An antibody Fv against PTS fructose transporter subunit IIA

The starting design was an antibody Fv lying across several loops, a strand and a helix of PTS fructose transporter subunit IIA from Rhodobacterales. All structures and binding effects described here were predicted by computation, and none was measured in a laboratory.

Target sequence: MIGIVIVGHGRLAEEYLAAIEHVMGPQKGIRAVSIAAECDRSKKQSEICDVANFVDTGTGVIVVTDMFGGSPSNLSMKACDCDNRRILYGANLPMLLKLAKSRTMSVDQALNVSMEAGKKYINCCNGSAGI

Starting design: VH: QVQLQQSGPRLVRPSQTLSLTCAISGDSITNPDHFWSWIRQSPSRGLEWLGRTYASNPESNKYAVSVESRITVNPDTSRNQFTLQLNSVTPEDTALYYCARATVSPDVLLLFDYWGQGTLVTVSS VL: QSALTQPASVSGSPGQSITISCTGTSSDMRSDEYLHWYQQHPDKAPKVLLYEVSKRPSGVSSRFSGSKSGNTASLTISGLQAEDQADYHCQSFIGRGRLVFGGGTKLTVL

Backbone model:
């Protein structure tokens, strides 16, 4: 089953994991890593690698970050510098929920369906659209 | 009820290939929640995980570092079974060989919940 | 690459409590979710005894309990009985899809 590491600024990763578990119940093999502004970059990079190895049951790991080009993405690159690991950035809750439901797929398939779900649920309305 | 039934030769000569088969009943080899594994047991090493196949994604096969240059685990989906092949065997490969199912789900990770009966394989001339 | 370290043997008398240890590196013992125990009677395959350090599957007696402190997991058998005479194996995960077992512990009931 695909391992998932959520890496985000401040408490974002922890709150995303809590939201996933609120909807789906406890989820083994999904971990959160927090990035503080003043963190030791070398130690944090090693921590992300260790967490990625820890959730890796042998069918791949997806590291999910809050935005492209931020510290979470940059510090996660080394954790994904090996076989069957990818970074998914620009996370939202629909993307994360779809990813958590897609862990028996291949990594590339899980990425595709998760990105599609994340994009599908980005829209706008005027407040009377049946919410 | 899940059952794993092993078959294969019990005597293999040094330098030859050890081949064992594990037939599955009560479950499908393609079940995405399960890894299909080989584990051996000897007095000097105890239980030793050798590797596993995942028939839903065969490219994800994993092997122990100690044997990875000599081992292949292959699924046979048409017969609902999987095989162990261990090349270039030596007397140190003499062991009791088990096939086992590992459950890999959001609720439990890498738990060997069903085992075959075991096959004692002797490597000797 | 060390296997998990277990004592080779442990003995006890009926009614006593015994403890079997399983020690690994900090990496091997980092999480509870991969740490499992198996019981193996003579000439039988191993079977699940405890999973995730301390959880009992249905049908396993409450006389079997588990704990983990630092890099050492412990299996405790209270009220020792003759049928507890078996081999006991711990398992952990060493990352990147690879597993290890302990060397095994032979329990003798005197």
């Amino acid at each position: 089953m695909i391992g998932i590491v959520i890496v985000g600024h401040g408490r974002l990763a922890e709150e995303y994991l809590a939201a996933i578990e609120h909807v789906m119940g406890p989820q083994k093999g999904i971990r959160a890593v927090s990035i503080a502004a003043e963190c030791d970059r070398s130690k944090k990079q090693s921590e992300i690698c260790d967490v990625a190895n820890f959730v890796d049951t042998g069918t791949g790991v997806i590291v999910v970050t809050d935005m492209f080009g931020g510290s979470p993405s940059n510090l996660s690159m080394k954790a994904c510098d090996c076989d069957n690991r990818r970074i998914l950035y620009g996370a939202n809750l629909p993307m994360l929920l779809k990813l958590a439901k897609s862990r028996t797929m291949s990594v590339d398939q899980a990425l595709n369906v998760s990105m599609e779900a994340g994009k599908k649920y980005i829209n706008c309305c005027n407040g009377s659209a049946g919410i | 009820q899940v059952q794993l039934q092993q078959s294969g030769p019990r005597l293999v000569r040094p330098s030859q290939t050890l081949s064992l088969t594990c037939a599955i009943s009560g479950d499908s080899i393609t079940n995405p929640d399960h890894f299909w594994s080989w584990i051996r047991q000897s007095p000097s090493r105890g239980l030793e995980w050798l590797g596993r196949t995942y028939a839903s994604n065969p490219e994800s096969n994993k092997y122990a570092v100690s044997v990875e240059s000599r081992i292949t685990v292959n699924p046979d989906t048409s017969r609902n079974q999987f095989t162990l092949q261990l090349n270039s065997v030596t007397p140190e490969d003499t062991a009791l060989y088990y096939c086992a199912r590992a459950t890999v789900s959001p609720d439990v990770l890498l738990l060997f919940d069903y085992w075959g009966q075991g096959t004692l394989v002797t490597v000797s001339s | 690459q060390s296997a998990l370290t277990q004592p080779a043997s442990v003995s006890g008398s009926p009614g006593q409590s015994i403890t079997i240890s399983c020690t690994g590196t900090s990496s091997d013992m980092r999480s509870d979710e991969y740490l499992h125990w198996y019981q193996q009677h003579p000439d039988k395959a191993p079977k699940v005894l405890l999973y995730e350090v301390s959880k009992r599957p249905s049908g396993v007696s409450s006389r079997f309990s588990g704990s983990k402190s630092g890099n050492t997991a412990s299996l405790t058998i209270s009220g020792l009985q003759a049928e507890d005479q078996a081999d006991y194996h711990c398992q952990s995960f060493i990352g990147r899809g690879r597993l290890v077992f302990g060397g095994g512990t032979k329990l003798t009931v005197l």

Binder residues are marked HC (heavy chain) or LC (light chain) and numbered sequentially along each chain. The first two heavy-chain binding loops rested on target G58, T59 and T104, while the third, CDR-H3, reached target M1, K28 and T57. The light chain gathered around target F54, paired acidic side chains with target K28 and R31, and made backbone hydrogen bonds to target N53 and D56. Each trial was compared with the baseline, the best design up to that point.

Trial 1. LC R96N replaced a CDR-L3 arginine that lay against target N53 and hydrogen-bonded to it, close to the like charge of target R85. The prediction was a large regression from the baseline, and the mutation was dropped. The variant could not be placed reliably on the target. Any relief of charge repulsion was perhaps outweighed by the loss of the long side chain.

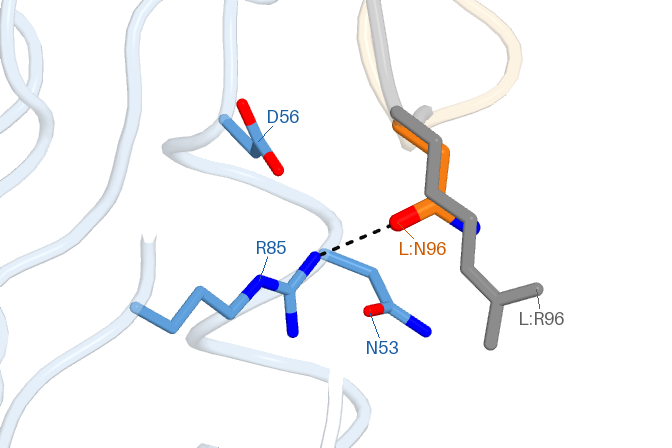
LC R96N is shown with the old side chain in gray, the new one in orange, and target N53, D56 and R85 in blue. These views use one predicted model apiece and draw its polar contacts as dashes; the discussion ignores those that don't recur across predictions.

Trial 2. LC E33G removed a CDR-L1 glutamate that touched target K28 and formed a salt bridge with target R31. The change seemed to hurt predicted binding badly and was discarded. No dependable pose emerged, but glycine probably left this basic patch short of an acidic partner and may also have loosened the loop.

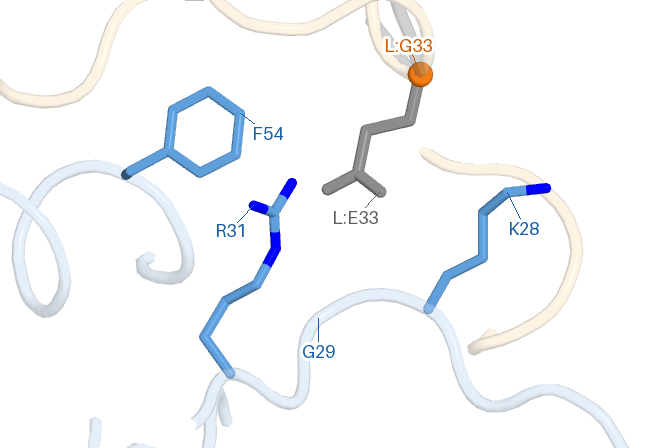
LC E33G is laid onto the earlier design's pose, with target K28, G29, R31 and F54.

Trial 3. LC was left as it was while HC S105L enlarged a CDR-H3 serine that only grazed target M1. When introduced, it impaired predicted binding, so serine stayed. The binding geometry was too uncertain for contacts to explain the loss.

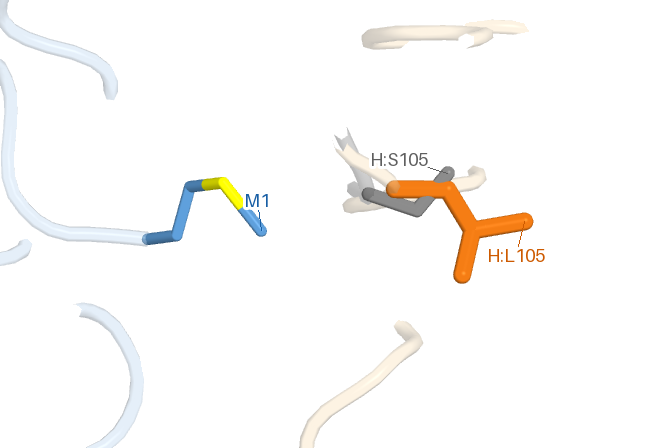
HC S105L is shown beside target M1.

Trial 4. HC V104N put an amide in place of a CDR-H3 valine that rested against target M1 and T57. In this variant, interaction with the target was predicted to be favored, and it became the baseline. The asparagine still touched target M1 and now hydrogen-bonded to its backbone, probably satisfying a polar group that valine could not. Elsewhere, HC R52 moved its hydrogen bond from the backbone of target G58 to that of T57, while LC E33 and LC R96 gained bonds to the backbones of target G29 and D56, respectively. HC S60 and HC D107 lost their contacts.

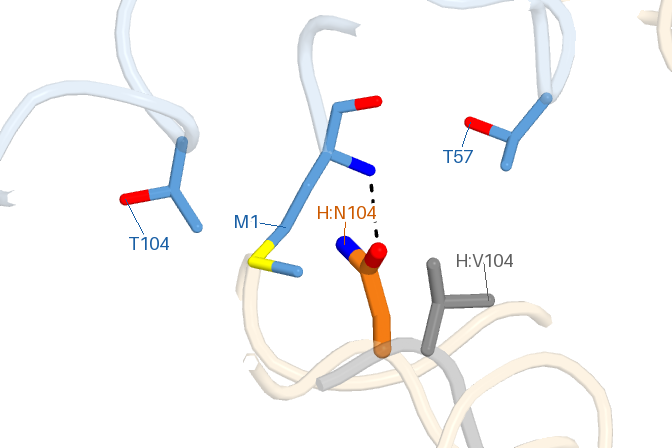
HC V104N is shown with target M1, T57 and T104.

Trial 5. HC L109R gave a positive charge to a CDR-H3 position where leucine lay against target K28. With it introduced, the computed affinity fell, and the baseline stood. The arginine still touched target K28 but came near target R103, suggesting repulsion from an already basic surface.

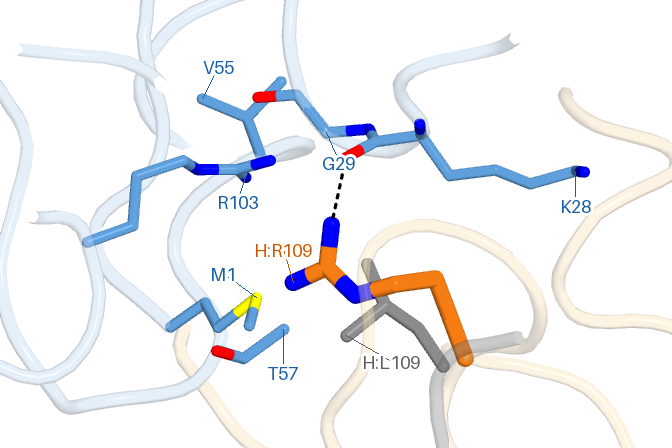
HC L109R is shown with target M1, K28, G29, V55, T57 and R103.

Trial 6. LC E33D shortened the glutamate that touched target K28, bonded to the backbone of target G29 and paired with target R31. The prediction was an improvement on the baseline, and the mutation was carried forward. Aspartate kept only the contact with target K28. HC D107 regained its backbone hydrogen bond to that lysine, while LC R30 lost a salt bridge with target D50. These contacts did not readily explain the gain, although the shorter acid may have preserved a useful charge with less strain.

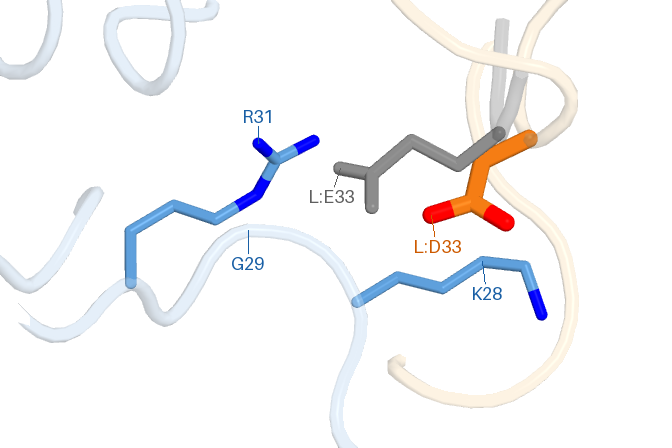
LC E33D is shown with target K28, G29 and R31.

Trial 7. HC L109W + LC R96S changed both chains. The leucine had touched target M1 and K28, and the arginine had lain against target N53, with hydrogen bonds to it and to the backbone of target D56. The pair seemed to hurt modelled binding severely and was set aside. Tryptophan reached target K28, G29, V55 and T57, while serine kept only the backbone bonds. Crowding by the indole, lost side-chain contact with target N53, or both could have been responsible.

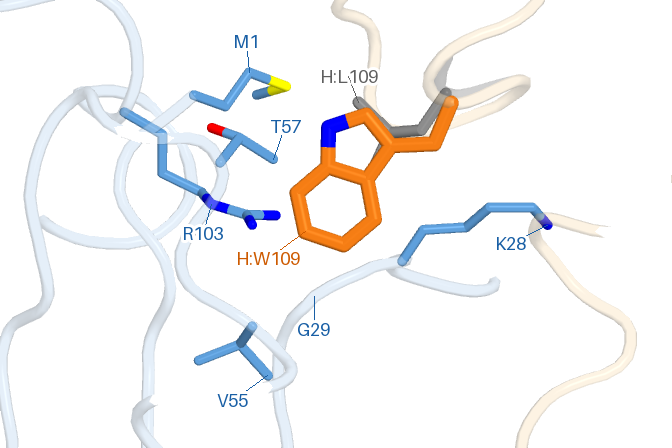
HC L109W is shown with target M1, K28, G29, V55, T57 and R103.

Trial 8. HC N104I replaced the asparagine that touched target M1 and bonded to its backbone. In this binder, it greatly impaired predicted binding and was not kept. Isoleucine preserved the packing without the hydrogen bond, and backbone bonds from HC D107 to target K28 and from LC R96 to target D56 also disappeared. Gains elsewhere, including a salt bridge between LC D33 and target K28, apparently could not make up for a nonpolar group beside the target backbone.

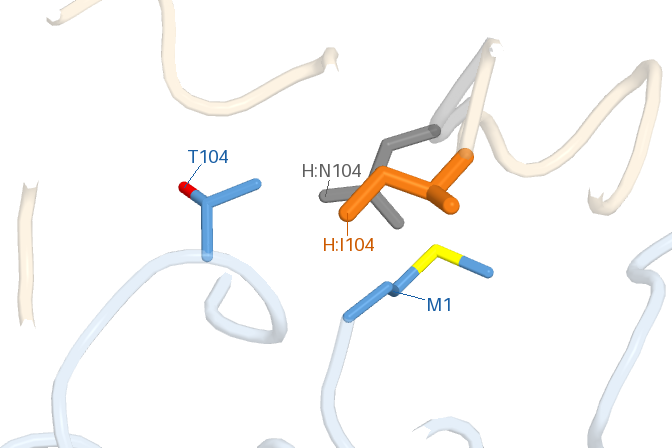
HC N104I is shown with target M1 and T104.

Trial 9. HC N104V restored the original valine in place of the same asparagine at target M1. Interaction was predicted to be disfavored in this variant, so asparagine remained. Valine touched target M1 but lost the same hydrogen bonds as isoleucine, which supported a role for the amide. Its milder penalty may have reflected its smaller size.

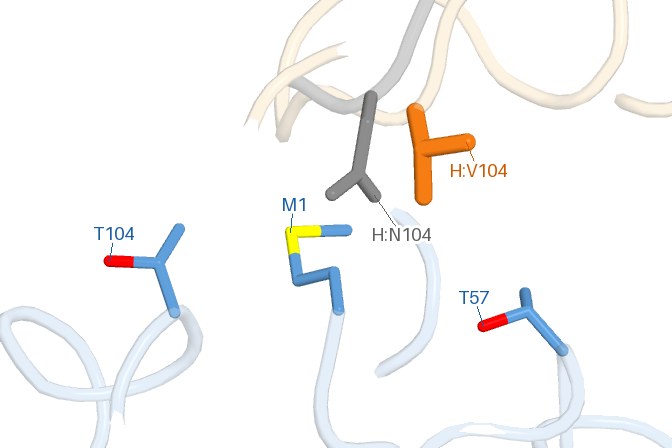
HC N104V is shown with target M1, T57 and T104.

Trial 10. HC L109I exchanged the leucine against target M1 and K28 for its isomer. With this mutation, the modelled affinity fell, and leucine was retained. Isoleucine touched target K28 and T57 but no longer M1, and LC R96 lost a hydrogen bond to target N53. Since size and charge were unchanged, the position of the side-chain branch probably mattered.

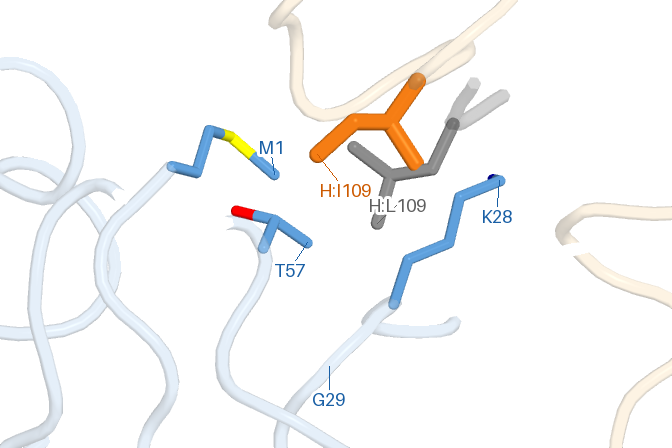
HC L109I is shown with target M1, K28, G29 and T57.

Trial 11. HC E59K + HC S105R altered a CDR-H2 glutamate with no lasting target contact and the serine that brushed target M1. The pair was computed to improve on the baseline, and both mutations were carried forward. The lysine made no lasting contact either, and the arginine only skimmed target M1. Elsewhere, HC F35 reached target T57 and LC D33 formed a salt bridge with target K28, while HC D107 and LC R96 lost hydrogen bonds to target K28 and N53, respectively. The benefit may have come indirectly, through loop shape or overall charge, and could not be assigned to either mutation alone.

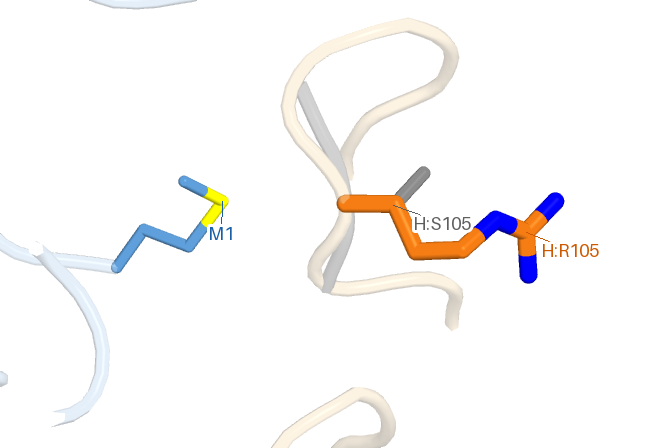
HC S105R is shown beside target M1.

Trial 12. HC Y54D replaced a CDR-H2 tyrosine that leaned on target T59. The change seemed to hurt predicted binding and was dropped. Aspartate scarcely reached the threonine, so the likely cost was the packing surface of the ring.

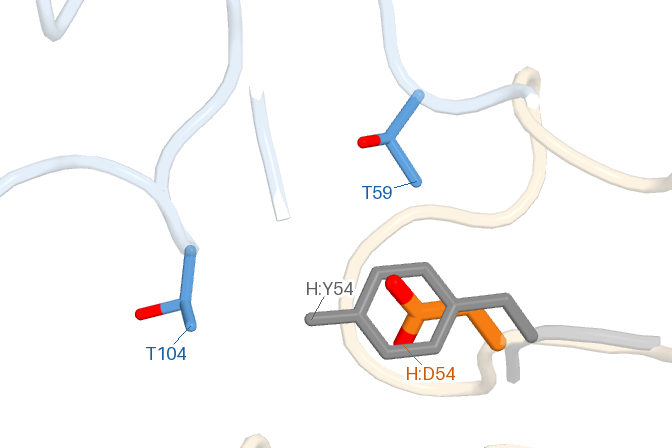
HC Y54D is shown with target T59 and T104.

Trial 13. LC D33E + LC R96S changed the aspartate paired with target K28 and the arginine that lay against target N53 and made backbone bonds to target N53 and D56. Introduced together, they impaired computed binding, and neither was kept. Glutamate recovered its bonds to target G29 and R31 but gave up the salt bridge with target K28. Serine held the backbone bonds but lost the packing. Either could have contributed, since glutamate had already fared worse than aspartate and serine was never tried alone.

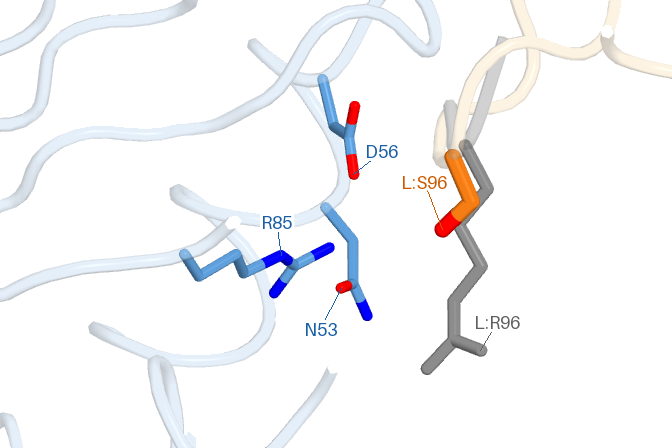
LC R96S is shown with target N53, D56 and R85.

Trial 14. LC Y34W enlarged a CDR-L1 aromatic residue that sat against target F54. With tryptophan in place, the predicted affinity fell, and tyrosine stayed. The new ring still met target F54, so the contacts offered no explanation, though the larger indole may have fitted less comfortably.

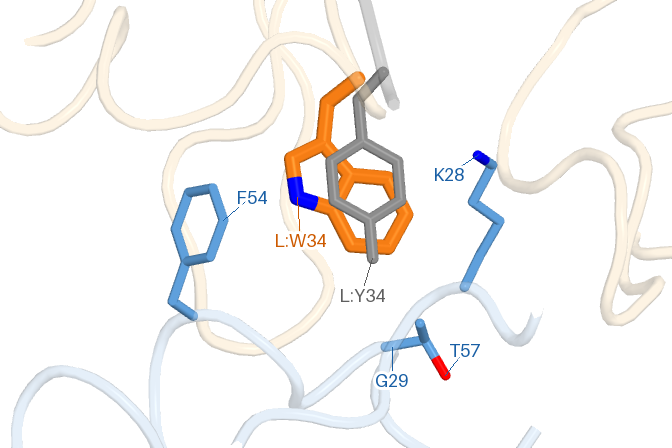
LC Y34W is shown with target K28, G29, F54 and T57.

The best design overall came from trial 11 and carried HC E59K + HC V104N + HC S105R + LC E33D. It was predicted to bind far better than the starting design, with a confidently modelled interface.

Final design: VH: QVQLQQSGPRLVRPSQTLSLTCAISGDSITNPDHFWSWIRQSPSRGLEWLGRTYASNPKSNKYAVSVESRITVNPDTSRNQFTLQLNSVTPEDTALYYCARATNRPDVLLLFDYWGQGTLVTVSS VL: QSALTQPASVSGSPGQSITISCTGTSSDMRSDDYLHWYQQHPDKAPKVLLYEVSKRPSGVSSRFSGSKSGNTASLTISGLQAEDQADYHCQSFIGRGRLVFGGGTKLTVL

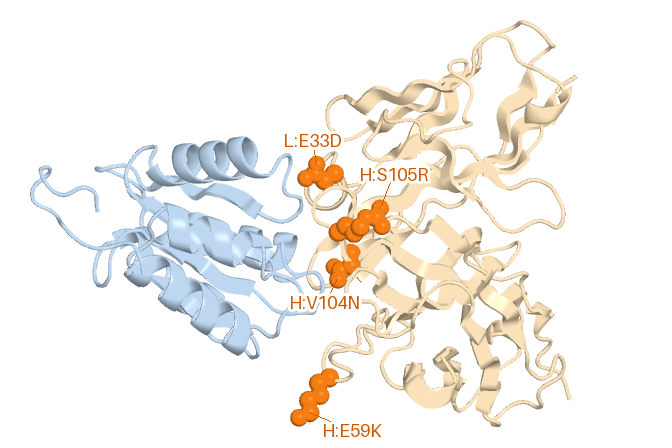
The whole final complex is shown with the target in pale blue, the binder in pale orange, and the side chains that differ from the start as orange spheres.

Against this target, the predictions favored a small amide at HC 104 to bond with the backbone of target M1, and a short acid at LC 33, which joined LC E52 in pairing with target K28. They preferred leucine at HC 109 against that same lysine, tyrosine at HC 54 against target T59, and tyrosine at LC 34 against target F54. Arginine fared best at LC 96, where its side chain covered target N53 and the CDR-L3 backbone bonded to target N53 and D56. Basic residues at HC 59 and HC 105 were favored as a pair, despite little direct contact.

The predictions argued against branched nonpolar residues at HC 104, leucine at HC 105, and positive charge or altered branching at HC 109. They also disfavored glycine at LC 33, asparagine at LC 96, a short acid at HC 54 and a larger ring at LC 34. Matching each side chain's length, shape and polarity to its site appeared to matter more than simply adding contacts.